Side-chain replacements in a minibinder directed at a polymerase nucleotidyl transferase domain-containing protein from Nostocales

Target sequence: MKHPKLEEIMQELCNNLLETYQDQLIAVILFGSQARGDATPDSDFDVLVILKDLVQATKEIEKIGFFLSPLCLKYSVVISNLFYSLSRFEKEQIMLIQNIKKEGIYFYEQRTRVSSTKSSR

Starting binder sequence: MTEEEKLVAKAVEKALNALIEAGSLKAFSKETLKEGKELQDKGVSAKEIRVFFTAPQKIHHDWVERKNNQ

In silico complex, binder last:
Amino acid sequence: MKHPKLEEIMQELCNNLLETYQDQLIAVILFGSQARGDATPDSDFDVLVILKDLVQATKEIEKIGFFLSPLCLKYSVVISNLFYSLSRFEKEQIMLIQNIKKEGIYFYEQRTRVSSTKSSR
Amino acid sequence: MTEEEKLVAKAVEKALNALIEAGSLKAFSKETLKEGKELQDKGVSAKEIRVFFTAPQKIHHDWVERKNNQ
Repeated sequence: MKHPKLEEIMQELCNNLLETYQDQLIAVILFGSQARGDATPDSDFDVLVILKDLVQATKEIEKIGFFLSPLCLKYSVVISNLFYSLSRFEKEQIMLIQNIKKEGIYFYEQRTRVSSTKSSR
Repeated sequence: MTEEEKLVAKAVEKALNALIEAGSLKAFSKETLKEGKELQDKGVSAKEIRVFFTAPQKIHHDWVERKNNQ
């Protein structure tokens, strides 16, 4: 099964990620048991966050902690975030990434790329 | 260390012990939520609760990276 508030939780997560990263945020992908629909009441939310440029995953974990801890406590869930650069996500061949490409559910995907975006904002 | 810092350190230790004893990220996550809520109930500042959650998140990230680095 999926968490009964899955959409609400993922929407709030995405809103906070967008506020934090703005145009650096490329995608937010739910994977694991919540995405497959075989979650139990104790199941985590497994989330892949794709950034345009990634410096260090542990620094991104610290950065999002500002909003992540109250979000997790509000819904009584653990949200576990992995951070990849777009280039790593496109190139990576490990089983985890192949499963995410196959089963992952996009809750955010940036539609504008450098080649298709003209405006300065 | 301040009293809040001591409470956070004990909470991290309890979450780590749950991971070690069960050998599973599910047990780790469940204990992390329990400890975070207890810190909140004790009136620990939002800053120190954020510090608490950062340590388990880093541990979880490292665990996943090591298991999937093939």

All structures and binding effects described here were computed, and none is an experimental observation.

Arg50→Glu scored above the starting design and became the current lead. Both side chains, on the binder's third helix, rested against target Gly65 and Phe66, but glutamate added a hydrogen bond to the Phe66 backbone. Gaining this polar contact while keeping the packing may explain the improvement.

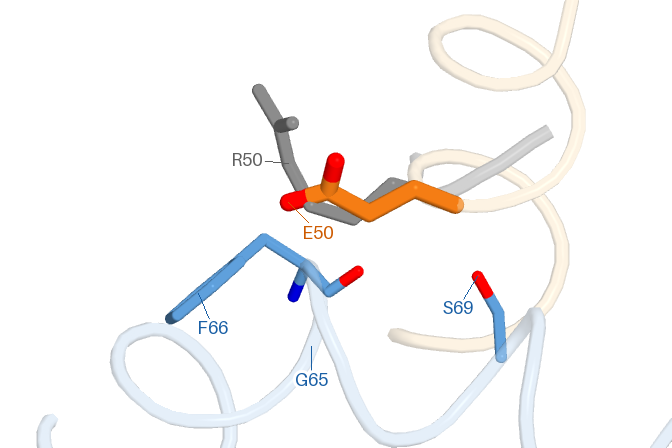
Arg50→Glu beside target Gly65, Phe66 and Ser69, with the old side chain gray, the new one orange and target residues blue. Each close-up shows one of several predicted models, with close polar atoms joined by dashes; some don't hold up in repeat predictions, and the text doesn't count them.

Glu50→Gly was disfavored by the calculation, and the lead was kept. Glycine only grazed target Gly65 and Ser69, giving up both the packing and the hydrogen bond at Phe66. Its flexibility may also have destabilized the helix.

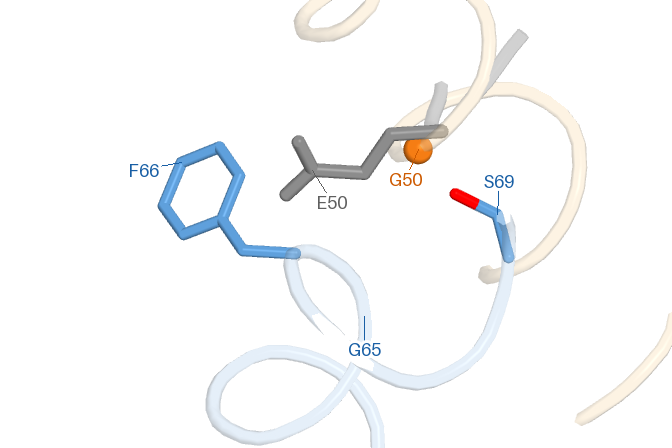
Glu50→Gly near target Gly65, Phe66 and Ser69.

Glu50→Pro was predicted to be severely damaging and was discarded. No reliable complex emerged. Proline cannot reproduce glutamate's hydrogen bond to target Phe66, and because it lacks a backbone amide hydrogen, it may have distorted the third helix.

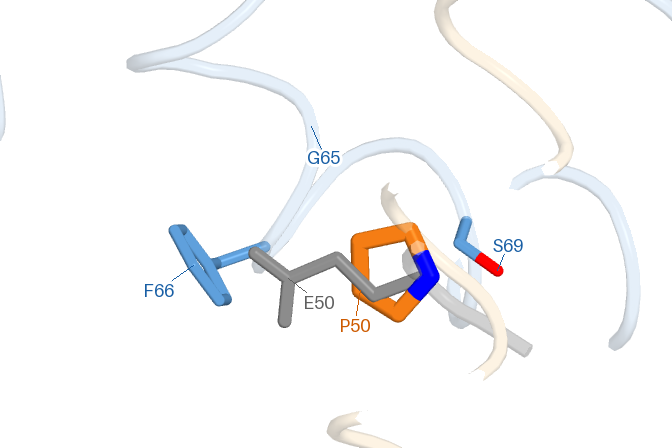
Glu50→Pro with target Gly65, Phe66 and Ser69.

Lys26→Tyr scored far below the current lead and was dropped. The lysine, on the second helix, had only brushed target Thr40 and Asp42, yet with tyrosine the binder could not be placed with confidence. A flexible, positive side chain probably suited this acidic loop better than a rigid ring.

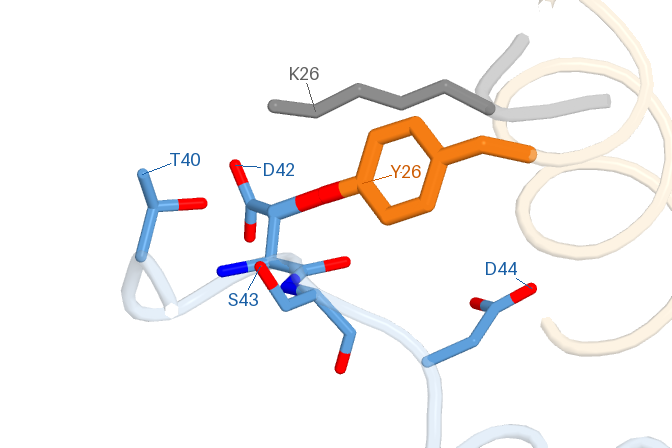
Lys26→Tyr beside target Thr40, Asp42, Ser43 and Asp44.

Gly36→Trp was predicted to bind more weakly and was not retained. Glycine, on the second helix, had hardly reached target Leu73, whereas tryptophan lay against both Cys72 and Leu73. Binder Gln57, however, lost contact with target Leu68, suggesting that the large ring disturbed the fit nearby.

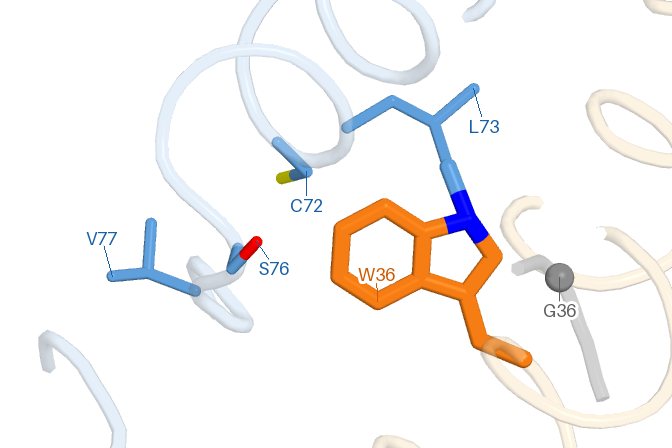
Gly36→Trp among target Cys72, Leu73, Ser76 and Val77.

Lys30→Asp was predicted to be tolerated, with no clear change, so the lead stood. The second-helix lysine had formed a salt bridge with target Asp42, while aspartate made no lasting contact. That ion pair apparently contributed little, as is common for charges exposed to water.

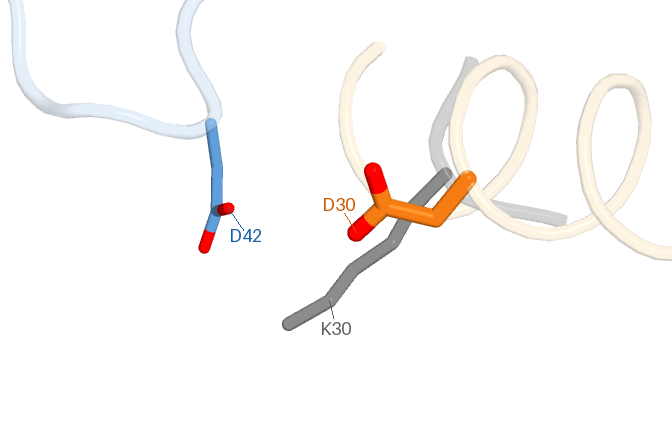
Lys30→Asp opposite target Asp42.

Phe53→Lys was strongly disfavored by the calculation and was set aside. From the third helix, phenylalanine had covered target Ser69 and Leu73; the lysine variant had no dependable binding orientation. A charged chain was probably a poor substitute for a broad nonpolar ring against leucine.

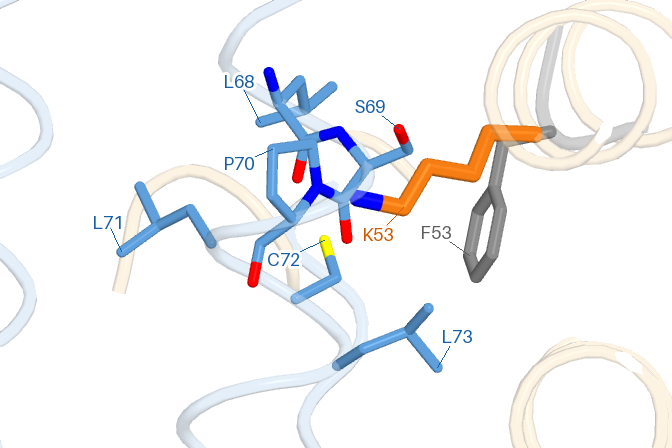
Phe53→Lys, laid onto the earlier design's pose, with target Leu68, Ser69, Pro70, Leu71, Cys72 and Leu73.

Gln40→Ile scored far below the current lead, which was kept. The second-helix glutamine had made only marginal contact with target Leu73, and isoleucine left the binder's placement uncertain. So slight an original contact did not explain so large a loss.

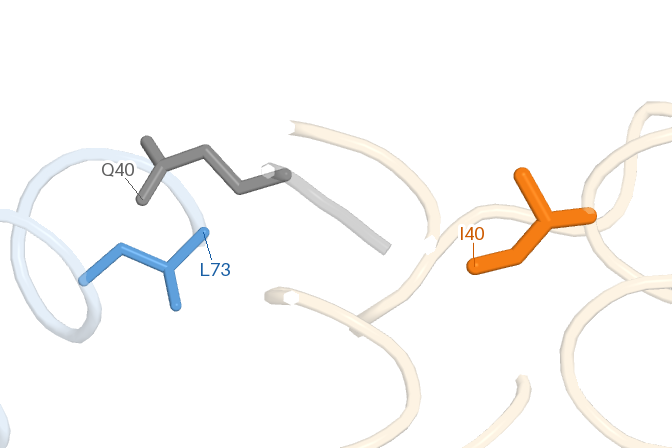
Gln40→Ile, laid onto the earlier design's pose, near target Leu73.

Lys37→Arg scored level with the current lead and was not adopted. Lysine, on the second helix, had skimmed target Leu73 and Ser76. Arginine leaned on Leu73 and hydrogen-bonded to its backbone and to Ser76, but binder Glu50 lost its bond to target Phe66. The gains and the loss may have cancelled.

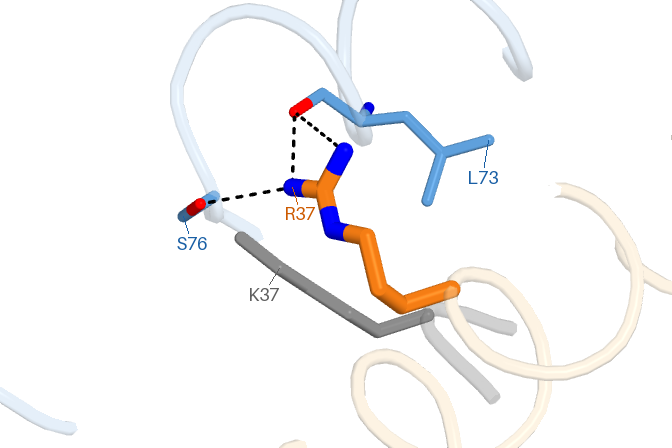
Lys37→Arg beside target Leu73 and Ser76.

Thr54→Val was predicted to be advantageous and joined Glu50 in the new lead. Threonine, on the third helix, had sat at the edge of contact with target Ile61 and Glu62. Valine settled against Glu62, and binder Lys37 gained packing against target Leu73. Exchanging a hydroxyl for a methyl group preserved the shape and plausibly suited the nonpolar stem of the glutamate.

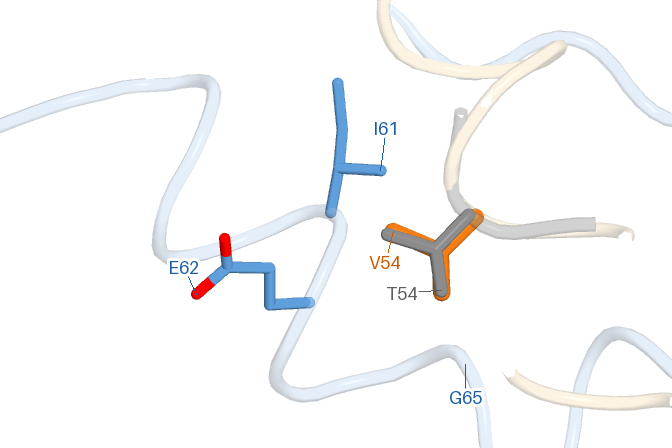
Thr54→Val with target Ile61, Glu62 and Gly65.

Leu33→Trp was predicted to be highly damaging and was discarded. Leucine, on the second helix, had nestled against target Ser76, Val77 and Val78, whereas tryptophan yielded no trustworthy complex. The site probably lacked room for the larger ring system.

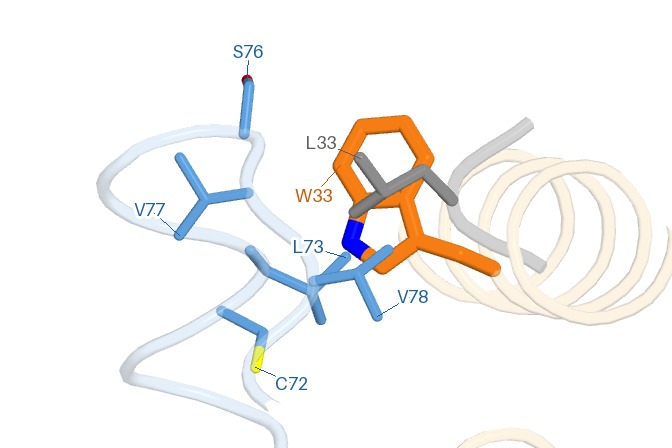
Leu33→Trp among target Cys72, Leu73, Ser76, Val77 and Val78.

Ala9→Lys left the calculated outcome essentially unchanged and was not carried forward. Neither side chain at this first-helix position engaged the target consistently. Binder Lys37 lost its packing against target Leu73, at no evident cost.

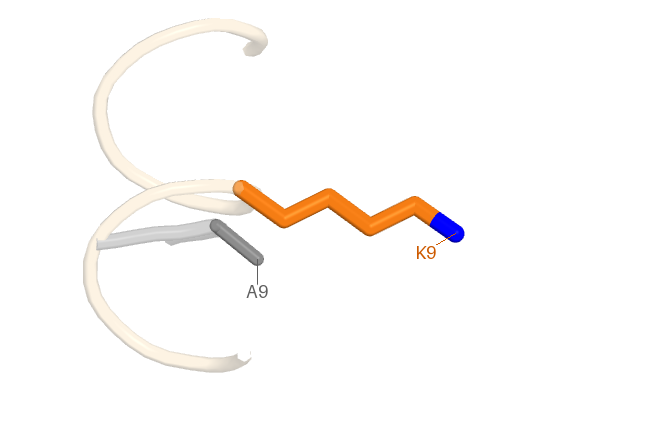
Ala9→Lys, with no target residue close enough to be drawn.

Gln57→Lys was predicted to bind much more weakly, and the lead was retained. The third-helix glutamine had fitted against target Ile61 and Leu68 while hydrogen-bonding to the backbone of Ile79 and Asn81. With lysine, no arrangement was convincing. An amide can both donate and accept hydrogen bonds, whereas lysine only donates and would probably have brought a charge into nonpolar surroundings.

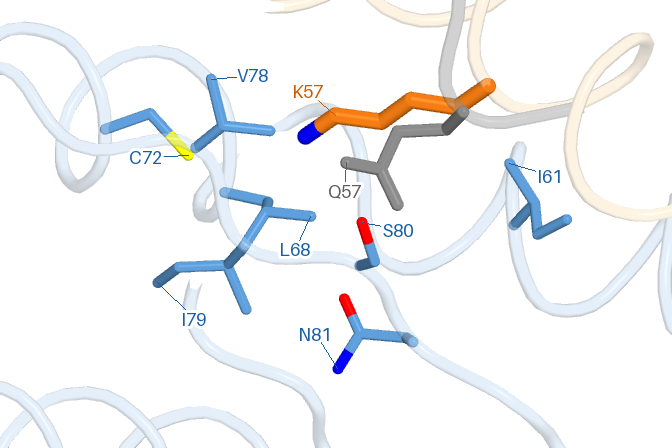
Gln57→Lys surrounded by target Ile61, Leu68, Cys72, Val78, Ile79, Ser80 and Asn81.

Glu50→Tyr was heavily disfavored by the calculation and was dropped. Tyrosine still lay against target Gly65 and Phe66, but hydrogen-bonded to the backbone of Glu62 instead of Phe66. Binder Lys26 also lost its hydrogen bond to target Thr40, so the ring may have shifted the whole binder. Packing plus a backbone bond at position 50 was evidently not sufficient.

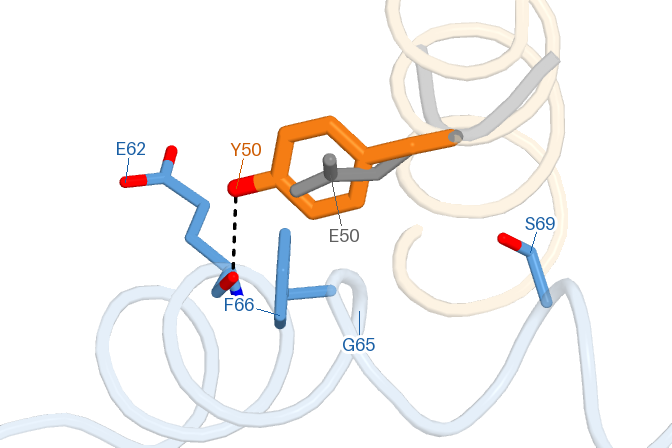
Glu50→Tyr beside target Glu62, Gly65, Phe66 and Ser69.

Lys37→Ala scored far below the current lead and was not kept. In that lead, lysine rested on target Leu73 and hydrogen-bonded to its backbone; with alanine, the docking was unresolved. Together with the tolerance of arginine, this suggested a need for a long, positive hydrogen-bond donor.

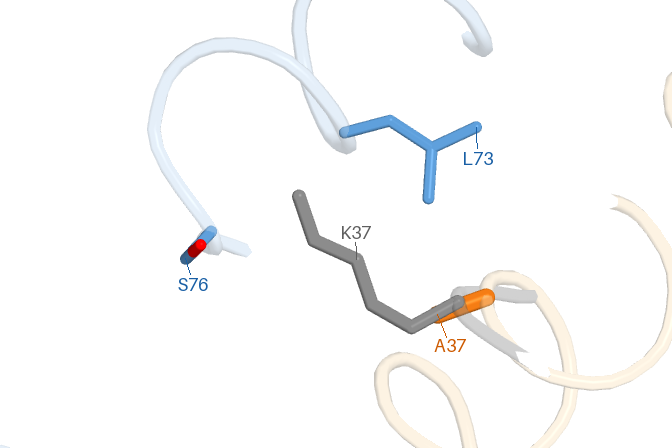
Lys37→Ala near target Leu73 and Ser76.

Phe53→Asn was predicted to be severely damaging and was discarded. Asparagine kept the contact with target Ser69 but not with Leu73. Binder Leu33 and Asn68 gained contacts with target Leu73 and Ile94, respectively. However, binder Lys26 and Ser29 lost hydrogen bonds to target Thr40 and Asp44, and binder Lys37 no longer packed against Leu73. As with lysine, removing the ring appeared to unseat the interface.

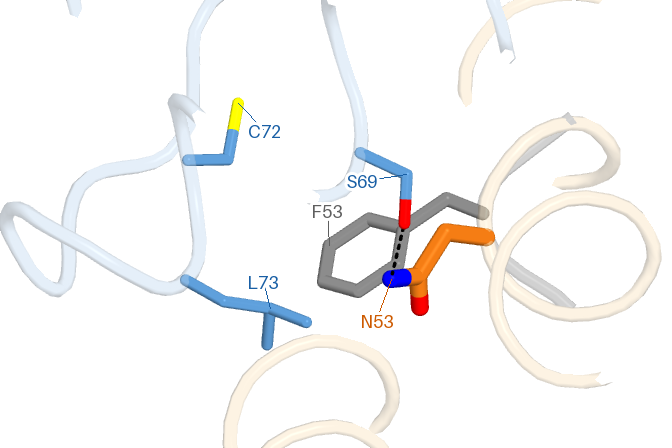
Phe53→Asn with target Ser69, Cys72 and Leu73.

Gly23→Asn was favored by the calculation and was carried into the new lead. This binder loop position made no persistent target contact with either residue. Binder Lys37 lost its packing against target Leu73, and binder His60 its hydrogen bond to target Ser80, so the contacts did not account for the gain. Asparagine often suits turns and may have steadied the loop.

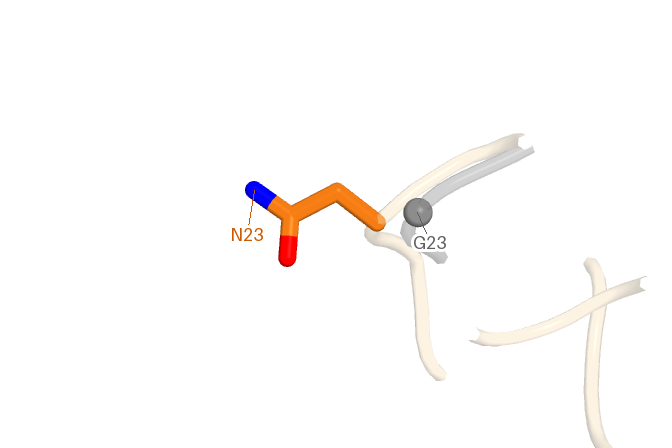
Gly23→Asn, with no target residue within drawing range.

Glu48→Gln + Pro56→Thr scored far above the current lead, and both replacements were kept. Neither third-helix position held a stable target contact before or after. Binder His61 lost its packing against target Leu82 and its hydrogen bond to the Phe83 backbone, which left the gain unexplained by contacts. Removing a proline could have regularized the helix, and removing a negative charge could have altered the electrostatics, but neither replacement was tested alone.

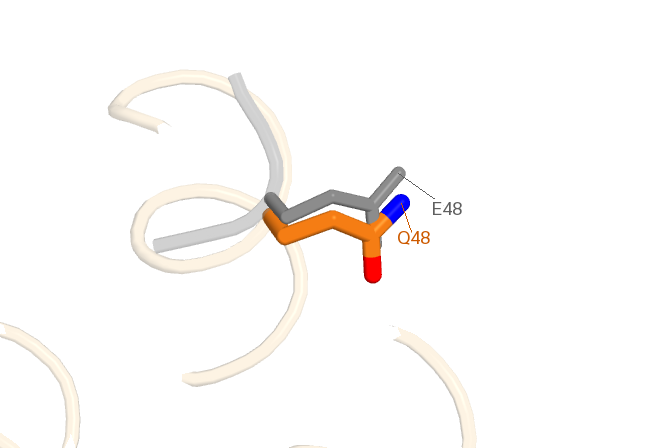
Glu48→Gln, with no target residue near enough to be shown.

The best design overall combined Gly23→Asn + Glu48→Gln + Arg50→Glu + Thr54→Val + Pro56→Thr. It scored far above the starting design and had a confidently predicted interface.

Final binder sequence: MTEEEKLVAKAVEKALNALIEANSLKAFSKETLKEGKELQDKGVSAKQIEVFFVATQKIHHDWVERKNNQ

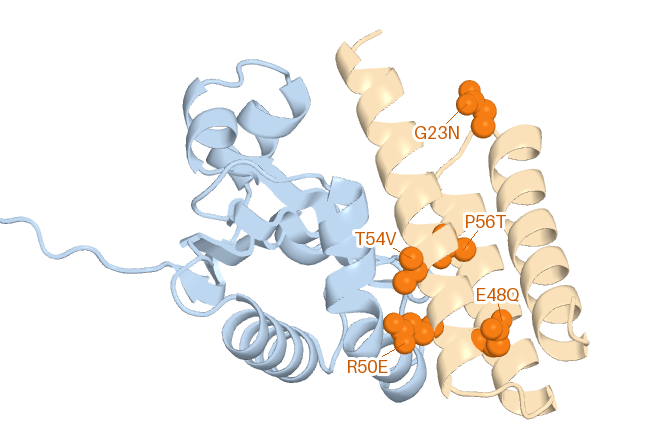
The final complex, with the target pale blue, the binder pale orange and side chains that differ from the start as orange spheres.

The predictions favored an interface carried by the binder's second and third helices. On the third, they called for a large nonpolar ring at position 53 over target Ser69, Cys72 and Leu73, and a glutamine at 57 to bond with the backbone of target Ile79 and Asn81. Glutamate was preferred at 50, against target Gly65 and Phe66, and valine at 54, against target Glu62. On the second helix, they favored a leucine-sized group at 33 beside target Ser76 and Val77, lysine or arginine at 37, lysine at 26 near target Thr40, and glutamine at 40 near target Leu73. Salt bridges from binder Lys58 and Glu65 to target Glu62 and Arg88 were present but untested, while that from binder Lys30 appeared dispensable. Away from the contact surface, the binder scored higher with Asn23 and with Gln48 and Thr56 together.

The calculations argued against bulky aromatics at binder positions 26, 33, 36 and 50, glycine or proline at 50, polar side chains at 53, lysine at 57, alanine at 37 and isoleucine at 40. Added contacts alone did not ensure a predicted gain, particularly when others were lost elsewhere.